Antibody Fv design against a post-transcriptional regulator from Bacillota

The target, a Bacillota post-transcriptional regulator (possibly one domain of it): MGKDYSMNQSTFDFIIEYEKDIASGKLVTVDELIKLFEKSRYYNAIIKTYAKTPHSSIWYALKRSGNWERVKPGLYQRT

The starting Fv, numbered sequentially along each chain: VH: EVQLEESGGGLVTPGGSLRLSCAASGYTISSYDMSWVRQTPEKRLEWVAFIKHGSDYKSYPDTVKGRFTISRDDAKNTLYLQMSSLQSEDTAMYYCTRDEEEEGDYWGRGTTLTVSS VL: QAVVTQESALTTSPGETVTLTCRSSTGAVAIDDHANWVQEKPDHLFTGLIGATNNRSAGVPVRFSGSLIGGKAALTITGAQTEDEAIYFCALDYLNYIVFGGGTKLTVL

Predicted complex (target, then binder):
Amino acid sequence: MGKDYSMNQSTFDFIIEYEKDIASGKLVTVDELIKLFEKSRYYNAIIKTYAKTPHSSIWYALKRSGNWERVKPGLYQRT
Amino acid sequence: EVQLEESGGGLVTPGGSLRLSCAASGYTISSYDMSWVRQTPEKRLEWVAFIKHGSDYKSYPDTVKGRFTISRDDAKNTLYLQMSSLQSEDTAMYYCTRDEEEEGDYWGRGTTLTVSS
Amino acid sequence: QAVVTQESALTTSPGETVTLTCRSSTGAVAIDDHANWVQEKPDHLFTGLIGATNNRSAGVPVRFSGSLIGGKAALTITGAQTEDEAIYFCALDYLNYIVFGGGTKLTVL
Repeated sequence: MGKDYSMNQSTFDFIIEYEKDIASGKLVTVDELIKLFEKSRYYNAIIKTYAKTPHSSIWYALKRSGNWERVKPGLYQRT
Repeated sequence: EVQLEESGGGLVTPGGSLRLSCAASGYTISSYDMSWVRQTPEKRLEWVAFIKHGSDYKSYPDTVKGRFTISRDDAKNTLYLQMSSLQSEDTAMYYCTRDEEEEGDYWGRGTTLTVSS
Repeated sequence: QAVVTQESALTTSPGETVTLTCRSSTGAVAIDDHANWVQEKPDHLFTGLIGATNNRSAGVPVRFSGSLIGGKAALTITGAQTEDEAIYFCALDYLNYIVFGGGTKLTVL
């Protein structure tokens, strides 16, 4: 495996997959994204050992994707 | 070891253009989000450009939008800031920064731009 | 857009605990405002201390800690040292743009 699995990598992979089918203008909360991430295949046994919640990692994933805007704290819009 | 070294600053008359460079060593710039930040003579910090790794996404505050362009050259491991229509309020020390994800960002040494007649 | 406000100056003494704050004009600072703290020392030496509210960078002394207190981002120096005399900036990251506070000059006497 030439790739480190980390919370940040796992949430980024999740967001890239999730956003593919999300129309421009769709609103989602960070709480909704966390729930979806925790039900996804990206929330595996290694990720579950992390002490940190995925909140910051989801934020970084949204920022690194570049396909979202923050409407207000906790609420994001697909661009 | 990670190093960011800005260069290309100087004296420019109002309306002029200049390109700043930020040579990165110790890592691959295409793997990190990067920004340009300036410190004015009044010692205020202002973010002026952002570029996302892995995509064409870039962003700027309204104060420089349309005048400044951030870009990078992965082969040269160098970040750029192309500035045009320079005004006196653009006078500042300019820094490139690397986003450290959840930690504090890494800062370069800075290069000085003076816009004066 | 948001205005980020910090104390202009604070004075402390070696061994004292001091807390610097960072307030947003748009309301309480939230975890997803991703507060960052940066230290500026003479000769334009900028060091990122803390990101994402409370994550200390490698090599930063453990006496530096970040938190959210009373709707503000906070940088606490527990047991201040003379070399901590510096200007401290906070920045809030709103995903599409970053806003810096005016900086706090910390004097350690």

Every structure and change in binding here is a computed prediction, not a measurement.

1. The first mutant is heavy F50Y, which adds a hydroxyl to a ring in CDR-H2. The starting Fv cannot be placed reliably on the target, so the contacts of F50 are unknown. Computed binding goes up, and this mutant becomes the parent, the design that further replacements build on. Y50 rests against target K63, where a more polar ring may suit the lysine's charged tip.

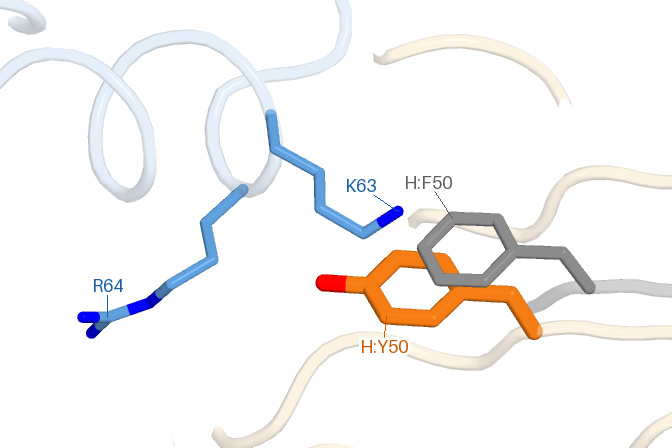
Heavy F50Y near target K63 and R64, with the old side chain gray, the new one orange and target residues blue. The close-ups each come from a single predicted structure, whose polar contacts are dashed; the text counts only contacts that most of the models share.

2. Light D32Y changes a CDR-L1 aspartate that lies against target P73 and hydrogen bonds to target Y76, to the G74 backbone and, through its own backbone, to W59 and R70. Computed binding goes down, so D32 stays. The mutant has no dependable pose; a bulky ring probably cannot fit this close polar network.

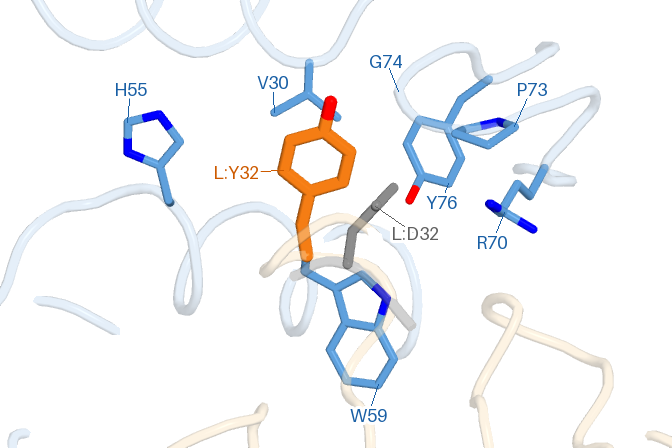
Light D32Y among target W59, R70, P73, G74 and Y76.

3. In CDR-H3, heavy E102L replaces a glutamate that touches and hydrogen bonds to target S56. The result is a drop in computed binding, and the parent stands. The Fv's placement becomes uncertain, plausibly because leucine offers the serine no hydrogen bond partner.

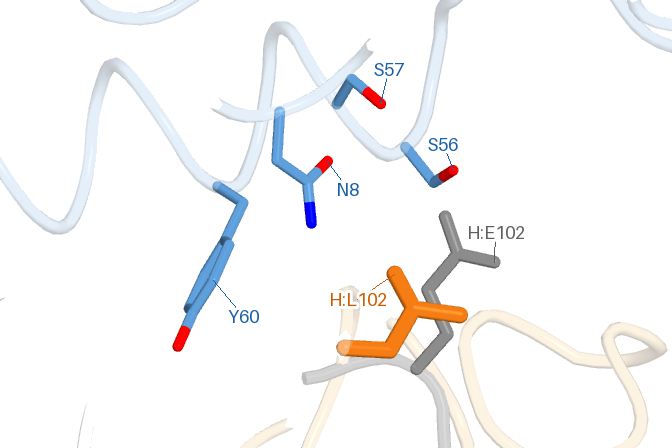
Heavy E102L with target N8, S56, S57 and Y60.

4. Light N96R is in CDR-L3, where the asparagine hydrogen bonds to the backbone of target W68 and leans on target E69. Computed binding rises, and R96 is carried forward. The arginine still touches E69 but bonds to the backbone of target G66 instead. Its reach and its positive charge near a glutamate are likely reasons.

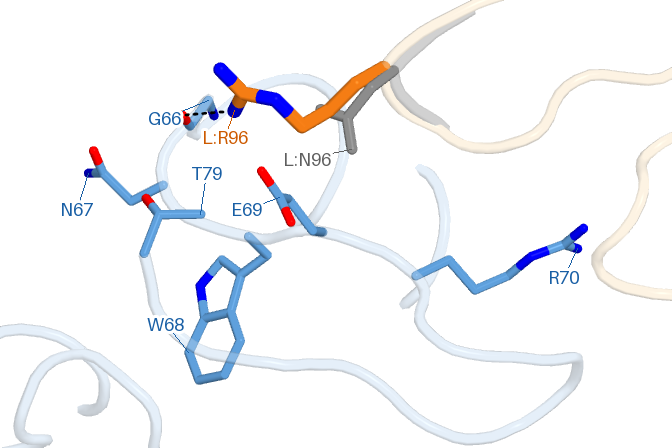
Light N96R beside target G66, N67, W68 and E69.

5. Next door, light L95V shortens a leucine nestled among target W59, L62, K63, W68, E69 and Y76. This takes computed binding down, and L95 is kept. Valine reaches only target W59 and R70. Heavy E102 and light D32 gain some packing, but apparently too little to offset an underfilled pocket.

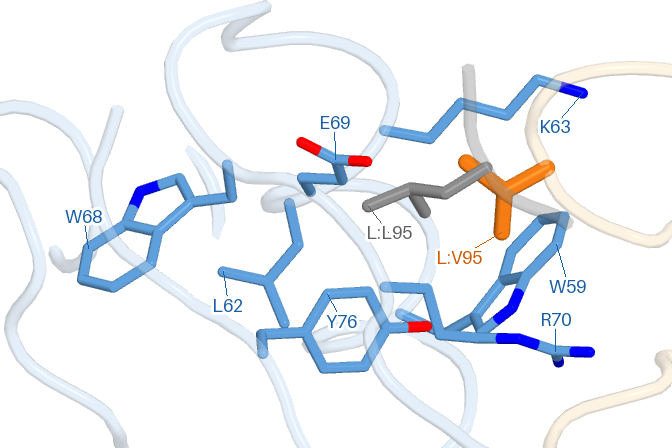
Light L95V amid target W59, L62, K63, W68, E69, R70 and Y76.

6. Heavy E101N alters a CDR-H3 glutamate that forms a salt bridge with target R64, hydrogen bonds to target N8, and meets target Y60 through packing and a backbone hydrogen bond. Computed binding falls sharply, leaving the parent in place. No trustworthy pose emerges. The shorter, neutral amide presumably cannot maintain those links.

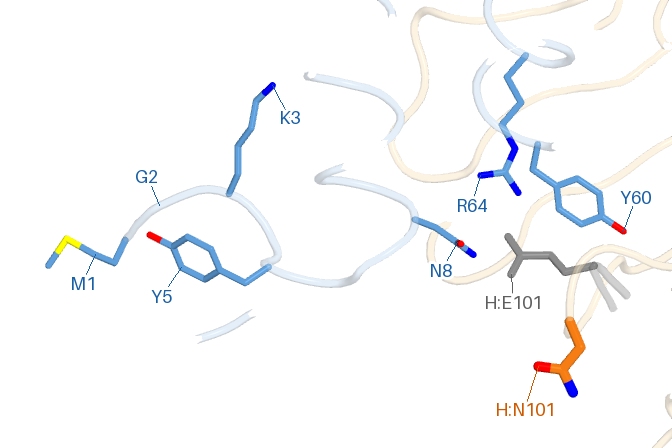
Heavy E101N with target N8, Y60 and R64.

7. Light D93E lengthens a CDR-L3 aspartate that touches target W59 and pairs with the charge of target K63. Computed binding goes down a long way, so D93 remains. Glutamate keeps both interactions, and light Y94 even gains contact with target R70. The contacts do not explain the loss, though the extra length may strain a close fit.

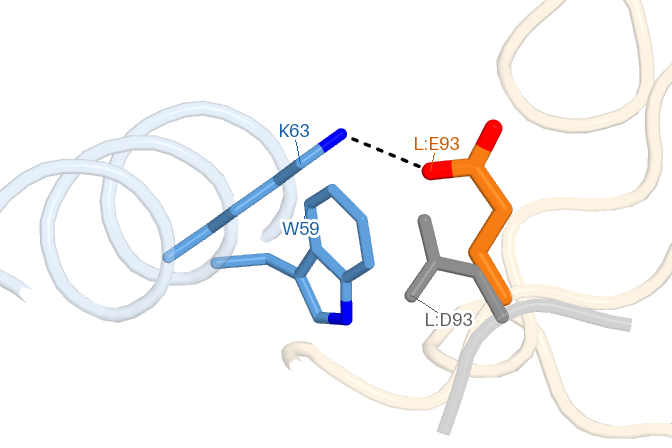
Light D93E next to target W59 and K63.

8. Heavy Y50H puts a smaller ring where tyrosine lies against target K63. There is a large fall in computed binding, and Y50 is retained. With no reliable pose to inspect, one guess is that histidine covers the lysine's hydrocarbon stem less well.

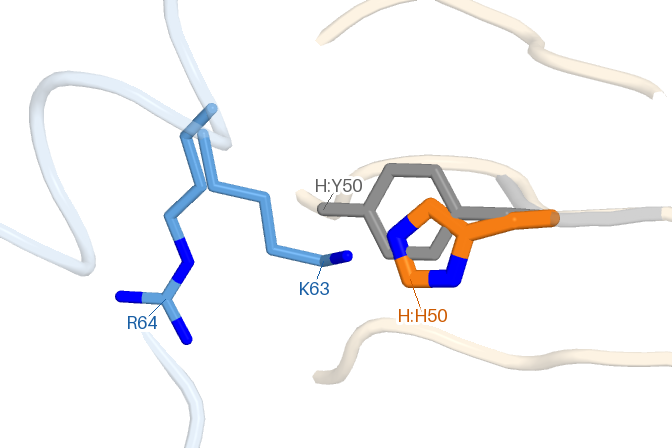
Heavy Y50H laid onto the parent's pose, with target K63 and R64.

9. Light H34I replaces a CDR-L1 histidine that sits against target W59 and Y60. Computed binding drops steeply, and the replacement is discarded. The complex is no longer modelled with confidence. A branched, purely nonpolar side chain may be a poor match here despite the aromatic neighbours.

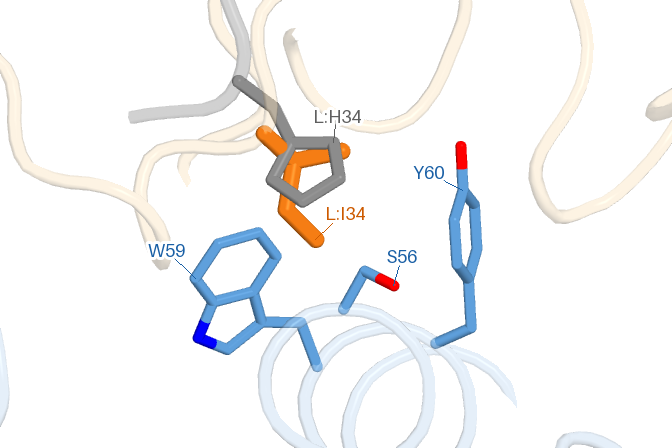
Light H34I near target S56, W59 and Y60.

10. Heavy E101R reverses the charge of the glutamate that engages target N8, Y60 and R64. Computed binding is lower, so E101 stays. Arginine preserves the backbone bond to Y60 but loses the N8 bond and brings a positive charge close to R64. Losing the carboxylate probably hurts both this mutant and heavy E101N, although charge alone cannot explain why asparagine fares worse.

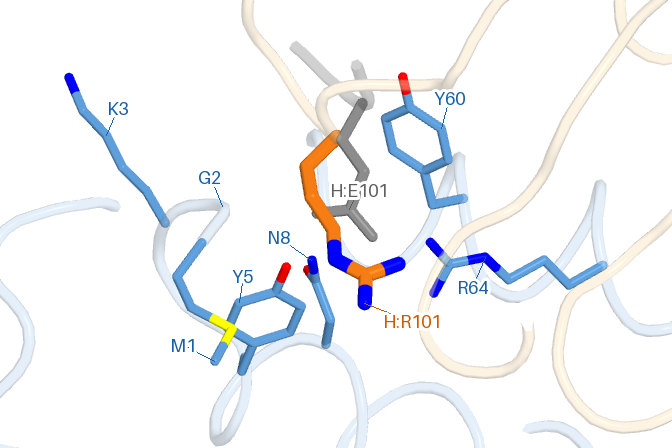
Heavy E101R with target N8, Y60 and R64.

11. In CDR-H1, heavy D33Q replaces another salt bridge partner of target R64. Down goes computed binding, and the parent keeps D33. Glutamine only grazes target Y60 and K63. Nearby contacts shift, with heavy K52 leaving target F12 for the backbone of target S65, but the missing charge pair is the likeliest cause.

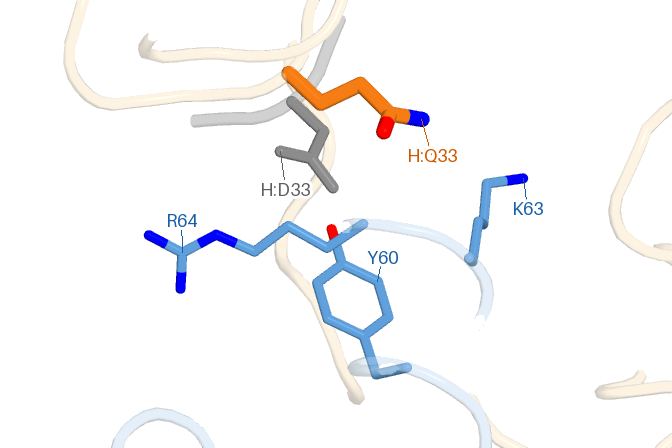
Heavy D33Q beside target Y60, K63 and R64.

12. Heavy Y57I removes a CDR-H2 ring that lies over target G66. Computed binding declines, and Y57 is kept. Isoleucine makes only glancing contact with target R64 and S65, while heavy H53 loses its packing against R64. A flat ring probably covers the exposed glycine backbone better than a branched chain can.

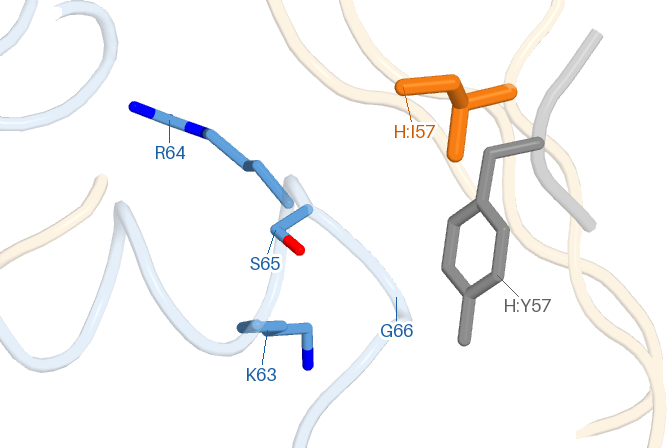
Heavy Y57I along target K63, R64, S65 and G66.

13. Light D93T puts a small neutral residue in place of the aspartate contacting target W59 and K63. Computed binding plunges, and the parent is unchanged. The mutant cannot be placed reliably. Threonine cannot form the salt bridge, and together with light D93E this suggests that both charge and length matter here.

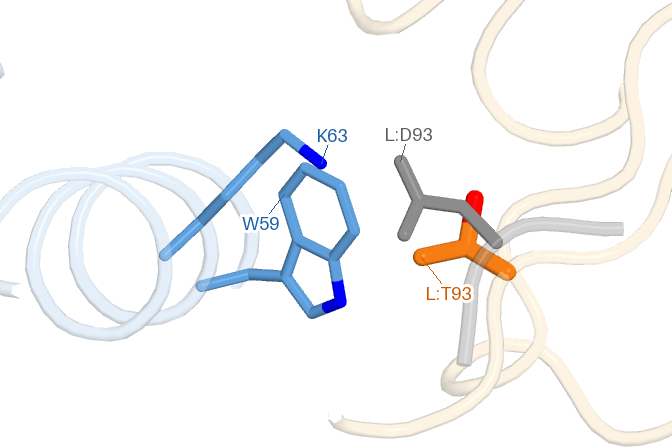
Light D93T laid onto the parent's pose, with target W59 and K63.

14. Heavy H53Y enlarges a CDR-H2 ring that rests on target R64. Computed binding goes up, making this the new parent. Tyrosine keeps R64 and also reaches target M1, while heavy Y57 gains packing with R64 and heavy D99 with target Y60. The broader contact surface is the likely benefit.

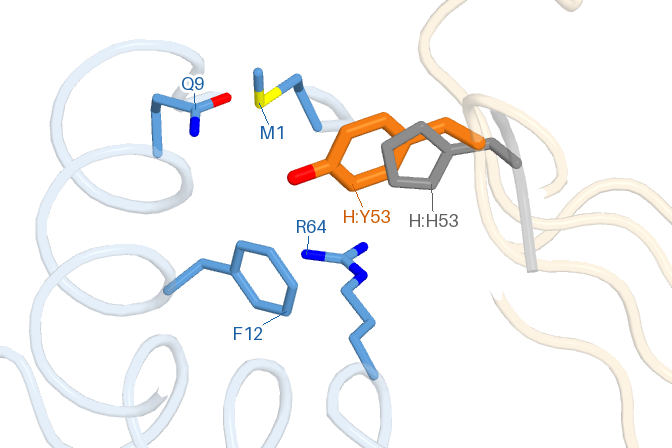
Heavy H53Y with target M1, Q9, F12 and R64.

15. Light H34I is now made in the parent carrying heavy Y53, where the histidine still touches target W59 and Y60. Computed binding goes down, and isoleucine is not adopted. It holds on to W59 but loses Y60, which suggests that this position needs to span both rings.

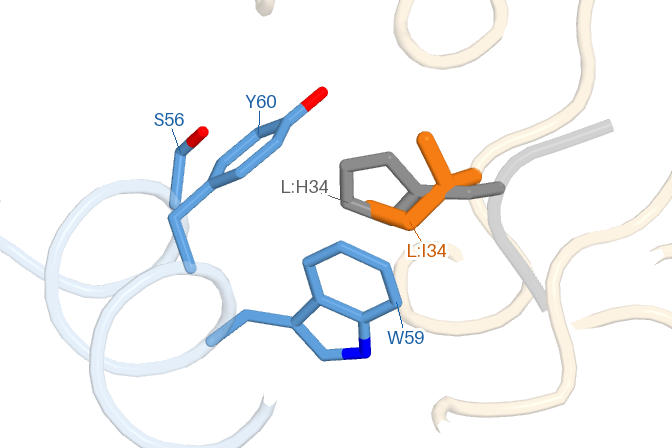
Light H34I beside target S56, W59 and Y60.

16. Light D33W exchanges a CDR-L1 aspartate, salt bridged to target R70, for a large aromatic. Computed binding is about level, so the parent stays. Tryptophan spreads across target R70, K72 and P73. Light D93 gains a backbone hydrogen bond to R70, and light R96 trades its bond to target G66 for a salt bridge with target E69. Gains and losses seem to cancel.

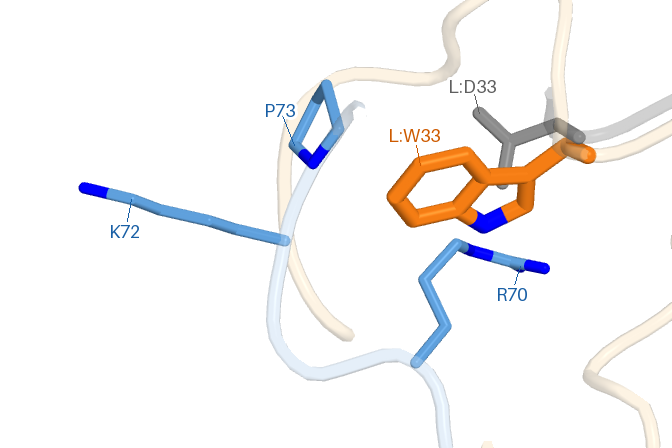
Light D33W near target R70, K72 and P73.

17. Light Y94L changes a CDR-L3 tyrosine that only brushes target R70. Computed binding hardly moves, and Y94 remains. Leucine is just as peripheral, which probably explains the tolerance. A salt bridge appears between light R96 and target E69 without evident net benefit.

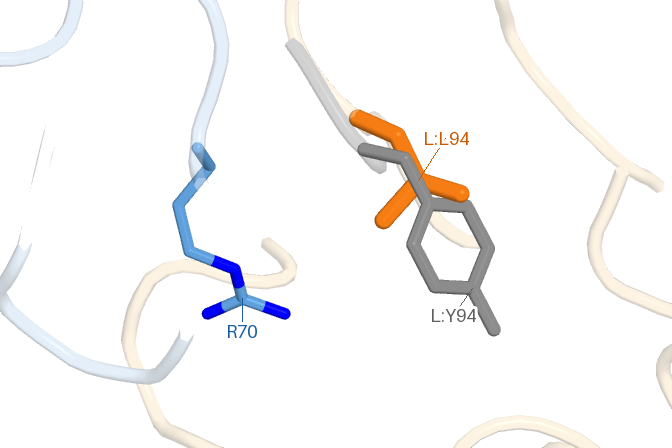
Light Y94L with target R70.

18. Light H34R puts a long, charged side chain where histidine contacts target W59 and Y60. Computed binding climbs, and R34 joins the parent. Arginine lies against both rings and adds a hydrogen bond to target S56. That gain appears to outweigh the loss of the backbone bond between heavy E101 and target Y60.

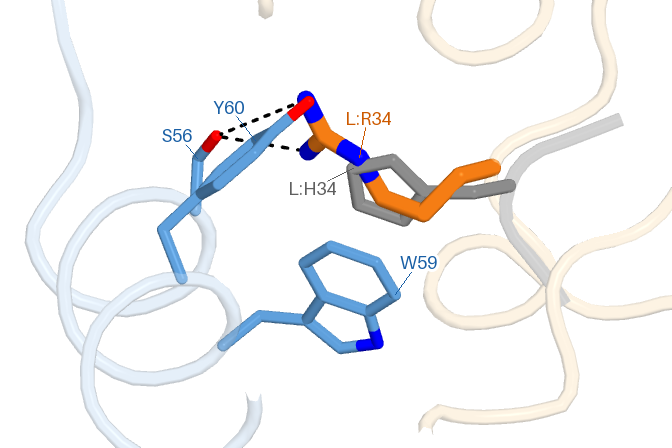
Light H34R with target S56, W59 and Y60.

The best design overall carries heavy F50Y+H53Y and light H34R+N96R, and its computed binding is far above that of the start. Its sequence is: VH: EVQLEESGGGLVTPGGSLRLSCAASGYTISSYDMSWVRQTPEKRLEWVAYIKYGSDYKSYPDTVKGRFTISRDDAKNTLYLQMSSLQSEDTAMYYCTRDEEEEGDYWGRGTTLTVSS VL: QAVVTQESALTTSPGETVTLTCRSSTGAVAIDDRANWVQEKPDHLFTGLIGATNNRSAGVPVRFSGSLIGGKAALTITGAQTEDEAIYFCALDYLRYIVFGGGTKLTVL

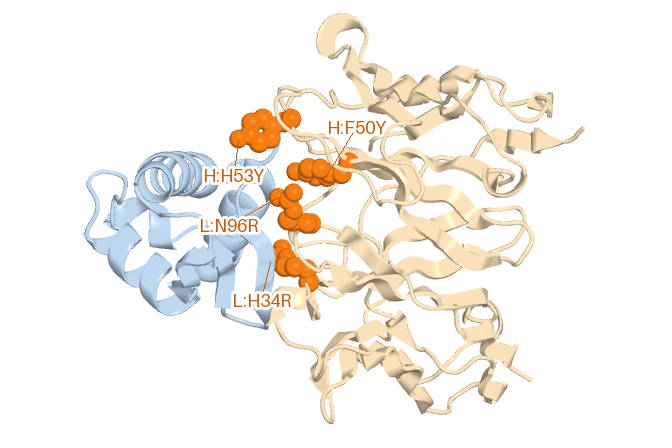
The whole final complex, with the target pale blue, the binder pale orange and side chains that differ from the start as orange spheres.

Against this target, the predictions favor a binder that surrounds the helical residues W59, Y60, K63 and R64 and meets the nearby positive charges with carboxylates. In the final model, heavy D33 and E101 pair with target R64, heavy E101 and E102 with target K52, light D93 with target K63, and light D32 with target R70. Every replacement tried at these binder positions lowers computed binding, even the conservative light D93E.

For packing, the predictions favor tyrosines at heavy 50, 53 and 57, covering target K63, R64, G66 and M1, and a leucine at light 95 to fill the pocket beside target W59 and W68. Arginine suits places where it can both pack and hydrogen bond: light 34, across target W59 and Y60 to S56, and light 96, by target G66 and E69. Light 33 and 94 look more forgiving, though each has only one replacement as evidence.

The changes to avoid are neutralizing or resizing the central acids, putting a positive charge at heavy 101 beside target R64, shortening light L95, shrinking heavy Y50 to histidine, and using isoleucine at heavy 57 or light 34, where broader or longer side chains are predicted to bind better.